# Side-chain edits at the interface of a minibinder with RuvC

A loop histidine, ringed by binder side chains, marked one end of the site on the target, the crossover junction endodeoxyribonuclease RuvC from Ferrimicrobium. All structures were predicted, and every statement about binding rests on a computed assessment of their interfaces, not on measurement.

Target sequence: MTVVLGVDPGLKRVGYSVLEQTNSGIGLRCAGLIATDPTVPLGERLADIFGSVDDIIREYRPSQLVLERILFAKNVTSALLVAQAVGVIKLAGARHGLEASEIGANQVKLALSGDGHASKAQMKKMVVLLLGLHRAPEPADVSDAIAIAYAHLSGDWSRS

Starting 68-residue minibinder: MKFILLEKSKEEDGTIVYRLISEDGNATMTAYLYPDGQVEAIKISRGYPLITRYIEMKESELEELLSQ

Structure prediction before any mutation:
Amino acid sequence: MTVVLGVDPGLKRVGYSVLEQTNSGIGLRCAGLIATDPTVPLGERLADIFGSVDDIIREYRPSQLVLERILFAKNVTSALLVAQAVGVIKLAGARHGLEASEIGANQVKLALSGDGHASKAQMKKMVVLLLGLHRAPEPADVSDAIAIAYAHLSGDWSRS
Amino acid sequence: MKFILLEKSKEEDGTIVYRLISEDGNATMTAYLYPDGQVEAIKISRGYPLITRYIEMKESELEELLSQ
């Protein structure tokens, strides 16, 4: 049995998911959103992200941590801020002995839908189908975090 | 943390909906018990940062929460 914490990193919104893999397949334990207030000082927002991730790790005791790799673009300021959040999430993992893996957005899309350029609507539909959910998680950040953890777990399966 | 049942209702498809609040009032939970026995819950923490959590739980776990 493997328990994975998947994270869609951000500063204002951090998506997370905890998935469990057993011999019978991949199941959702929980998923959610950590929302911080942009009017609050950056250091406090980072501390809140760290504390929230630390609490999730303490509660669900994942054995693996995976984050979606951020891409740098012309918006360097936003990328640098998100990189700080990534650092804090990785630190929370390291305190519990978790080495963070990273996975690319196209790899996630390919793993769930067979299309590395799948739309957010397609990804949400695949998450609902693959995890056997009755209700689609909202907002999209939550389903994105589920997709990240699912792709991580499914990448190592051999067909048996 | 213990939750207090605020409301129990039933949807047209047979889904039972439980609305709960934590004893300290800082979190709410809506639990959906579907006809197939699956339970999906949404927990919202009212503090800062705002944390919304979607939870898949076993029916026995829901029963434990309700029995206090």

The binder's fifth strand paired with a target strand, forming backbone hydrogen bonds from Leu50, Thr52 and Tyr54 to target Ala35, Leu33 and Ala31. Its third and fourth strands met the target loop carrying His134 and Arg135. Each variant was made by editing the incumbent, the best binder design up to that point.

## Isoleucine 51 to phenylalanine and tyrosine 54 to lysine

This pair of edits was predicted to be damaging and was dropped. Binder Ile51 had only grazed the target, whereas Tyr54 had rested against target Ala31, Pro137, Glu138 and Val142. Lysine may suit that largely nonpolar patch poorly, but the variant could not be placed reliably, and neither edit can be blamed alone.

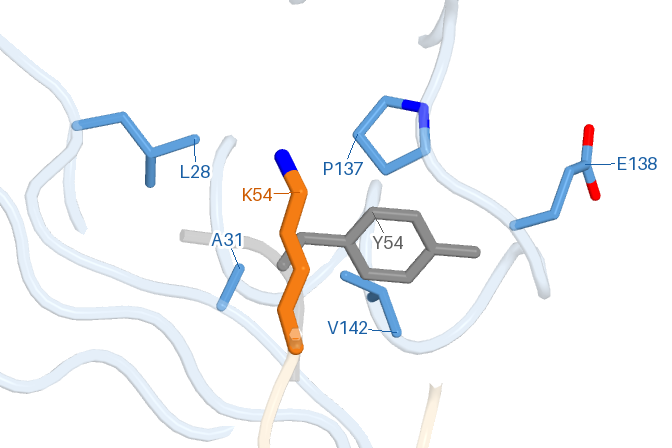
Tyrosine 54 to lysine, with the old side chain gray, the new one orange, and target residues including Ala31, Pro137 and Val142 blue. Each close-up shows one of several predicted models, with close polar atoms joined by dashes; the description keeps to bonds found in a majority of the models.

## Glutamine 38 to serine

Glutamine 38 to serine was predicted to be tolerated, leaving the incumbent in place. The shorter side chain lost hydrogen bonds to target His134 and the Gly132 backbone. Binder Glu40 gained a hydrogen bond to His134, which may have compensated.

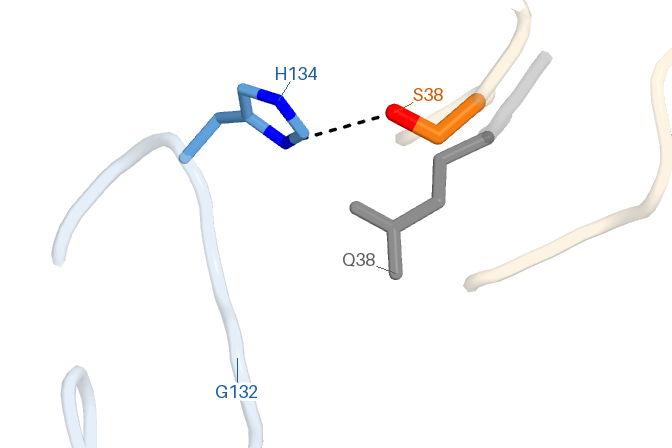
Glutamine 38 to serine beside target Gly132 and His134.

## Tyrosine 48 to alanine

The variant with tyrosine 48 to alanine scored level with the incumbent and was not kept. This loop tyrosine had lain against target Thr36, Asp37 and Asp48 and hydrogen-bonded to the Asp37 backbone. Alanine merely brushed target Asp48, so the ring's contacts apparently brought little net benefit.

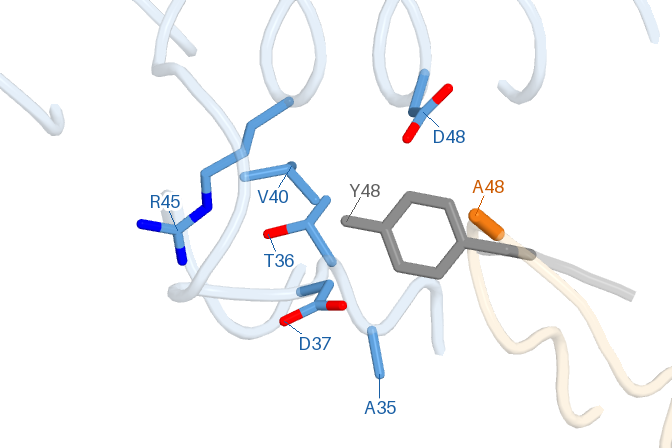
Tyrosine 48 to alanine near target Thr36, Asp37 and Asp48.

## Glutamate 40 to glutamine

The predicted effect of glutamate 40 to glutamine was neutral, and the incumbent stood. On the fourth strand, glutamate had hydrogen-bonded to the backbone of target His134 and Arg135. The uncharged amide made only faint contact there, suggesting that those bonds were dispensable.

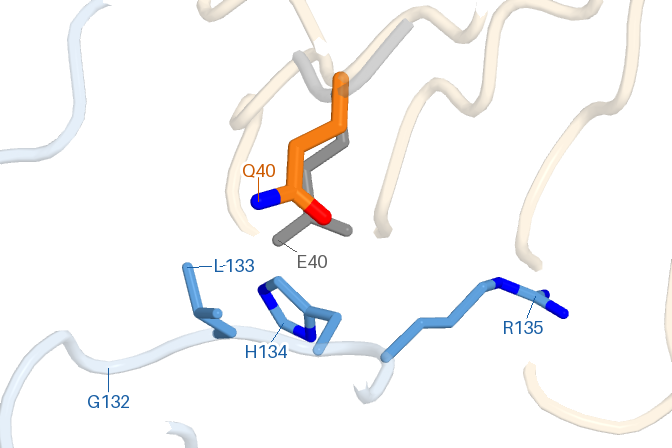
Glutamate 40 to glutamine at the target loop from Gly132 to Arg135.

## Tyrosine 34 to threonine and tyrosine 54 to tryptophan

These edits gave a poorer predicted binder, which was set aside. Threonine removed a third-strand ring that had leaned on target His134 and Arg135, while tryptophan enlarged the ring beside target Pro137 and lacked its hydroxyl. No dependable model of the complex emerged, so the new contacts and the share of each edit remained unknown.

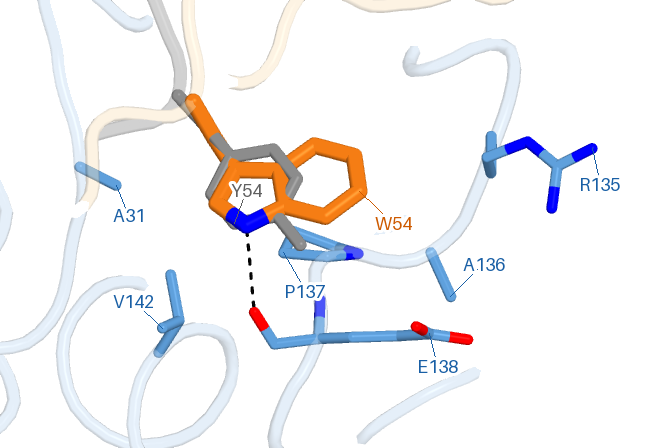
Tyrosine 54 to tryptophan with target Ala31, Pro137, Glu138 and Val142.

## Isoleucine 51 to valine and arginine 53 to isoleucine

Together, these fifth-strand edits were predicted to be tolerated, but were not carried forward. Valine touched the target as lightly as isoleucine had. Replacing binder Arg53 removed a hydrogen bond to target Tyr16 and a salt bridge with Glu59, so that charge pair seemed to be worth little.

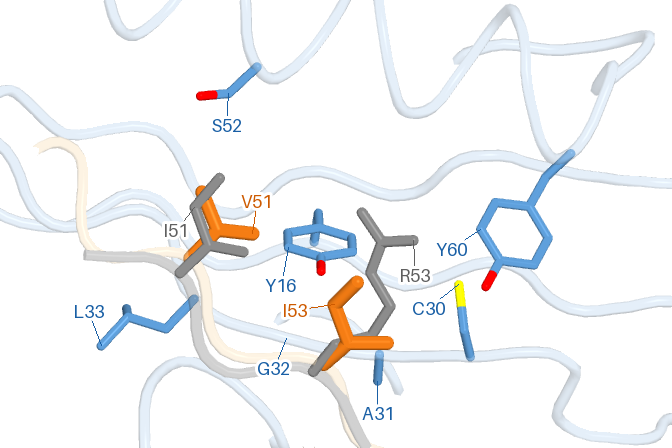
Arginine 53 to isoleucine and isoleucine 51 to valine near target Tyr16, Cys30, Leu33 and Tyr60.

## Leucine 50 to valine and arginine 53 to phenylalanine

By the model, this variant was about as likely to bind as the incumbent, which was retained. Valine preserved the bond to target Ala35, as expected of an interaction between backbones. Phenylalanine settled against target Tyr16, exchanging arginine's polar contacts for an aromatic one.

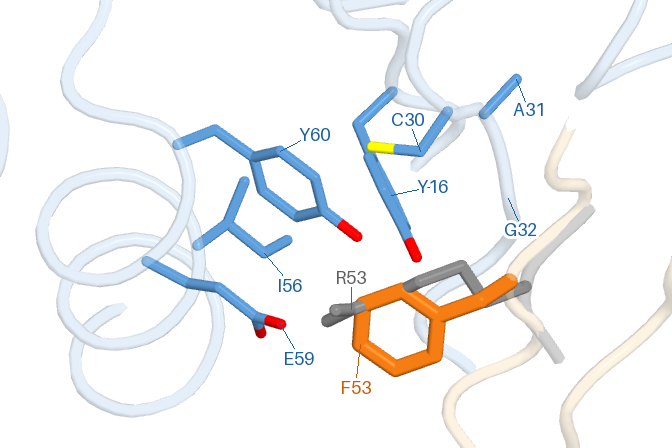
Arginine 53 to phenylalanine beside target Tyr16, Glu59 and Tyr60.

## Tyrosine 48 to histidine and arginine 53 to glutamate

The variant carrying both edits scored far above the incumbent and replaced it. Binder His48 kept only the contact with target Asp37. Binder Glu53 lay against target Tyr16 and Cys30 and hydrogen-bonded to both Tyr16 and Tyr60. A carboxylate is a good acceptor for tyrosine hydroxyls, which plausibly outweighed the nearby like charge of target Glu59, although this variant did not separate the edits.

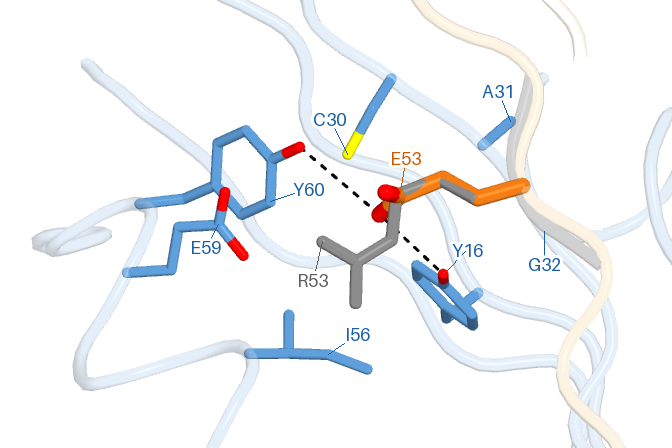
Arginine 53 to glutamate among target Tyr16, Cys30, Glu59 and Tyr60.

## Glutamate 53 to aspartate

Glutamate 53 to aspartate had a negative predicted effect, so glutamate stayed. Aspartate held the hydrogen bond to target Tyr16 but lost the one to Tyr60, along with the packing against Tyr16 and Cys30. Since the charge was unchanged and the side chain was a methylene shorter, reach appeared to matter.

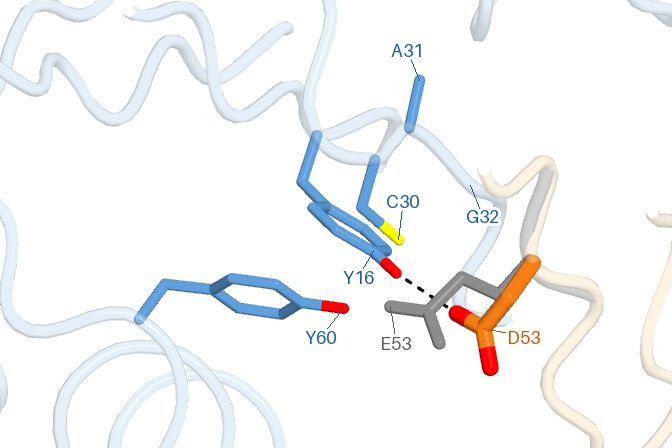
Glutamate 53 to aspartate with target Tyr16, Cys30 and Tyr60.

## Proline 49 to alanine

Proline 49 to alanine was predicted to be advantageous and entered the incumbent. Proline had pressed against target Ile34, Thr36 and Asp48, whereas alanine only skimmed the surface. The gains lay nearby: binder His48 met target Gly51 and hydrogen-bonded to Asp55, and binder Ile51 closed onto target Tyr16. A small, less constrained loop residue may have let its neighbors settle.

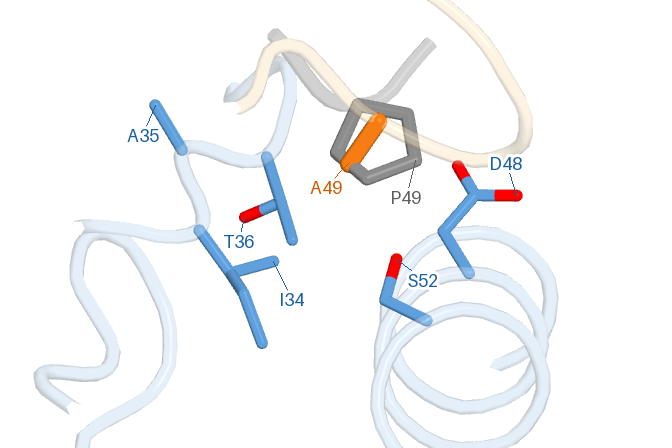
Proline 49 to alanine near target Ile34, Thr36, Asp48 and Ser52.

## Histidine 48 to tyrosine

Reverting histidine 48 to tyrosine was predicted to be tolerated, and histidine was retained. Tyrosine covered target Asp48, Gly51 and Asp55 without histidine's hydrogen bond to Asp55. The tie pointed to binder Glu53 as the main source of the earlier large gain, although position 49 had changed in between.

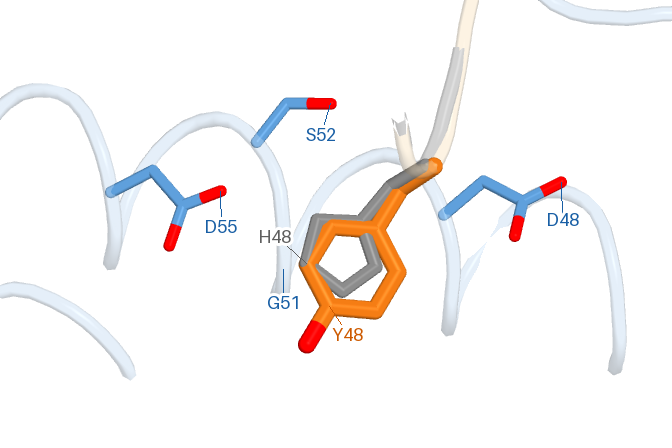
Histidine 48 to tyrosine against target Asp48, Gly51 and Asp55.

## Glutamate 11 to tryptophan and glutamine 38 to leucine

With these edits the design was less likely to bind, by the model, and neither was kept. Binder position 11 had no stable target contact before or after. Leucine still rested on target His134 but could not reproduce glutamine's hydrogen bonds, and binder Glu56 lost its packing against target Leu28. Position 38 was the likelier cause, though it was not isolated and serine had shed the same bonds without penalty.

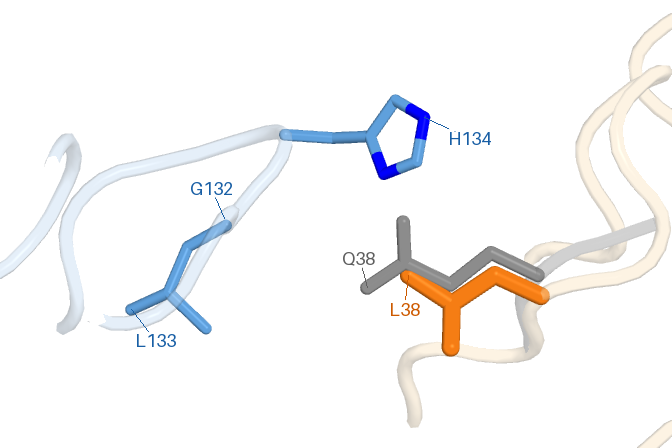
Glutamine 38 to leucine beside target Gly132, Leu133 and His134.

## Alanine 49 to arginine

Alanine 49 to arginine gave a far poorer predicted binder and was rejected. Arginine made seemingly attractive contacts, including a hydrogen bond to target Ser52 and a salt bridge with Asp55. However, binder His48 lost its hold on target Asp48, Gly51 and Asp55. The long side chain took over its neighbor's place on the helix, probably crowding the binder loop.

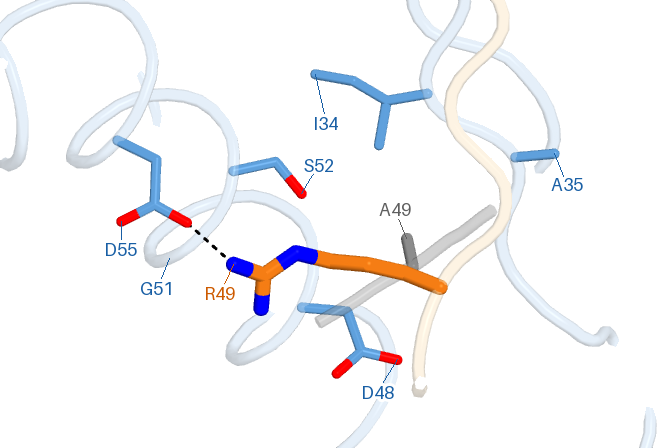
Alanine 49 to arginine with target Asp48, Gly51, Ser52 and Asp55.

## Glutamate 40 to tryptophan

Glutamate 40 to tryptophan was predicted to be damaging, and the incumbent stood. The indole reached target Leu28 and Leu133 but gave up the bonds to the loop backbone. Binder Gln38 also lost its bond to target Gly132, and binder Glu56 its contact with target Leu28. Because glutamine had been tolerated earlier, bulk was a likelier cause than lost charge.

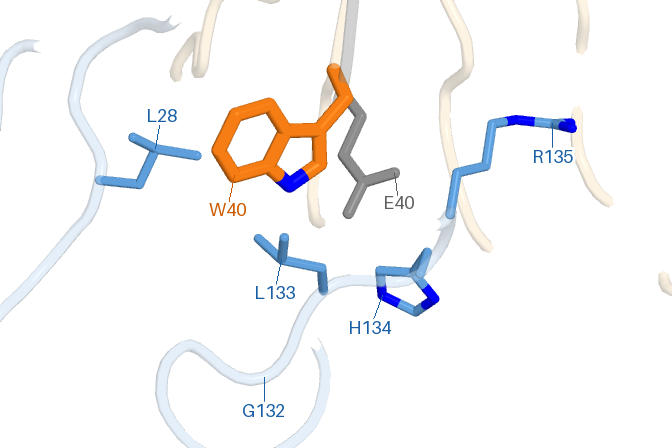
Glutamate 40 to tryptophan near target Leu28, Leu133, His134 and Arg135.

## Lysine 43 to methionine

Lysine 43 to methionine had no appreciable predicted effect and was not adopted. Neither side chain at this fourth-strand position made lasting contact with the target, consistent with a place outside the interface.

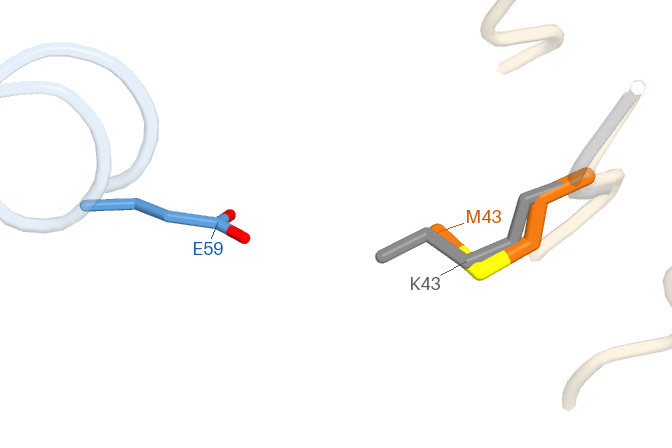
Lysine 43 to methionine, shown with target Glu59.

## Tyrosine 34 to aspartate and tyrosine 54 to phenylalanine

This variant scored far below the incumbent and was discarded. Aspartate abandoned the packing against target His134 and Arg135, and binder Tyr32, Asp36 and Gln38 lost contacts with the same loop. Phenylalanine kept the strand pairing with target Ala31 but lost the Pro137 contact and the hydrogen bond to the Glu138 backbone. The grip on this loop apparently loosened broadly, despite new contacts elsewhere, and either edit could have been responsible.

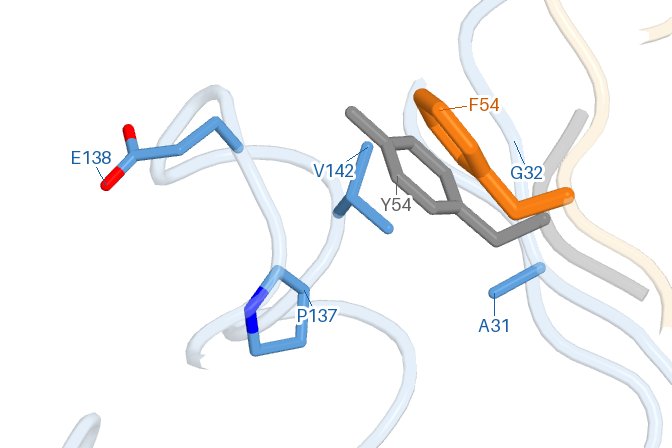
Tyrosine 54 to phenylalanine beside target Ala31, Pro137, Glu138 and Val142.

## Glutamate 56 to tyrosine

The predicted effect of glutamate 56 to tyrosine was positive, and this variant became the incumbent. The fifth-strand backbone bond to target Arg29 persisted, while the ring contacted target Leu133 as well as Leu28. These leucines probably suited an aromatic ring better than a carboxylate. Nearby, binder Glu40 traded its contacts with target His134 for a salt bridge with Arg135, and binder Gln38 lost its hydrogen bond to His134.

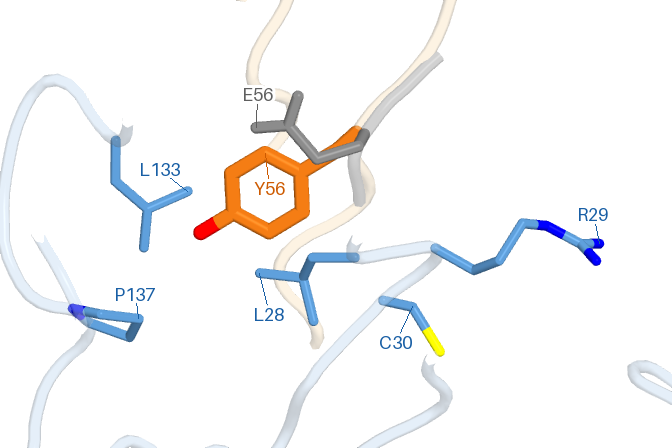
Glutamate 56 to tyrosine with target Leu28, Arg29 and Leu133.

## Alanine 49 to glutamate

Alanine 49 to glutamate was predicted to be strongly damaging, so alanine remained. Glutamate hydrogen-bonded to target Ser52 but brought its negative charge close to target Asp48, and binder Ile51 lost its packing against target Tyr16. Repulsion may have contributed, yet arginine had also fared badly, making size the likelier common cause.

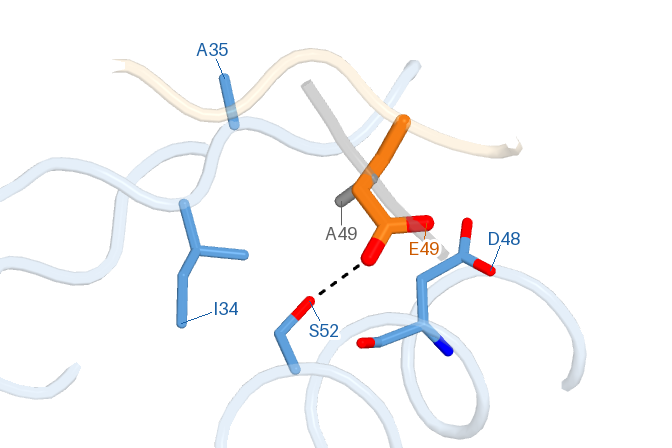
Alanine 49 to glutamate near target Ile34, Asp48 and Ser52.

## Isoleucine 42 to threonine and histidine 48 to tyrosine

This combination scored about the same as the incumbent and did not displace it. Threonine gave up a marginal contact with target Arg135, and tyrosine again lay along the helix at target Asp48, Gly51 and Asp55. Contacts around target His134 were reshuffled with no evident net effect.

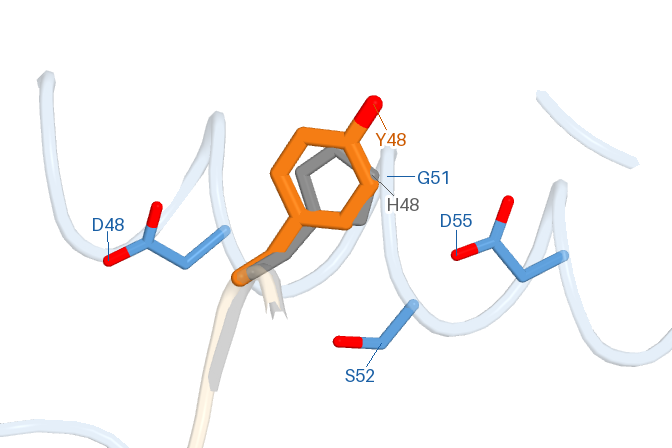
Histidine 48 to tyrosine beside target Asp48, Gly51, Ser52 and Asp55.

## The final design and the preferences of the site

The best design combined tyrosine 48 to histidine, proline 49 to alanine, arginine 53 to glutamate and glutamate 56 to tyrosine. It was a far better predicted binder than the start, with a confidently modelled interface.

Final sequence: MKFILLEKSKEEDGTIVYRLISEDGNATMTAYLYPDGQVEAIKISRGHALITEYIYMKESELEELLSQ

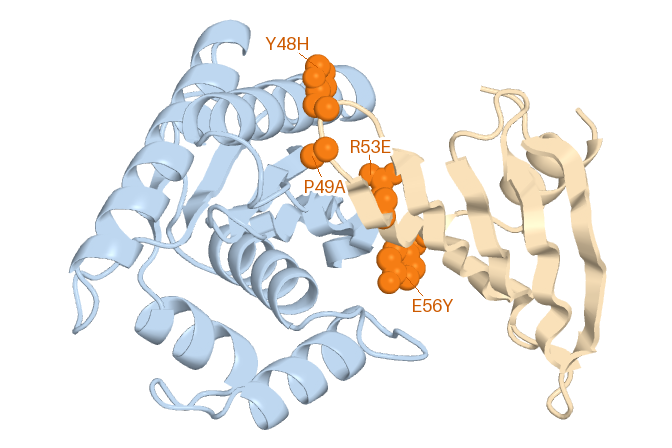
The final complex, with the target pale blue, the binder pale orange and the side chains that differ from the start as orange spheres.

The predictions favored a binder strand paired through the backbone at positions 50, 52, 54 and 56 with target Ala35, Leu33, Ala31 and Arg29. Along it, they preferred glutamate at 53, long enough to bridge target Tyr16 and Tyr60, and tyrosine at 56 against target Leu28 and Leu133. They also favored keeping binder Tyr34 and Tyr54 against the target loop from His134 to Glu138, although these were changed only in paired edits. In the binder loop, a small alanine suited position 49, while histidine and tyrosine served equally at 48.

Positions 38 and 40 tolerated modest polar replacements. The predictions disfavored tryptophan at 40, possibly leucine at 38, a shortened acid at 53 and, especially, a long side chain of either charge at 49, where new contacts came at a neighbor's expense.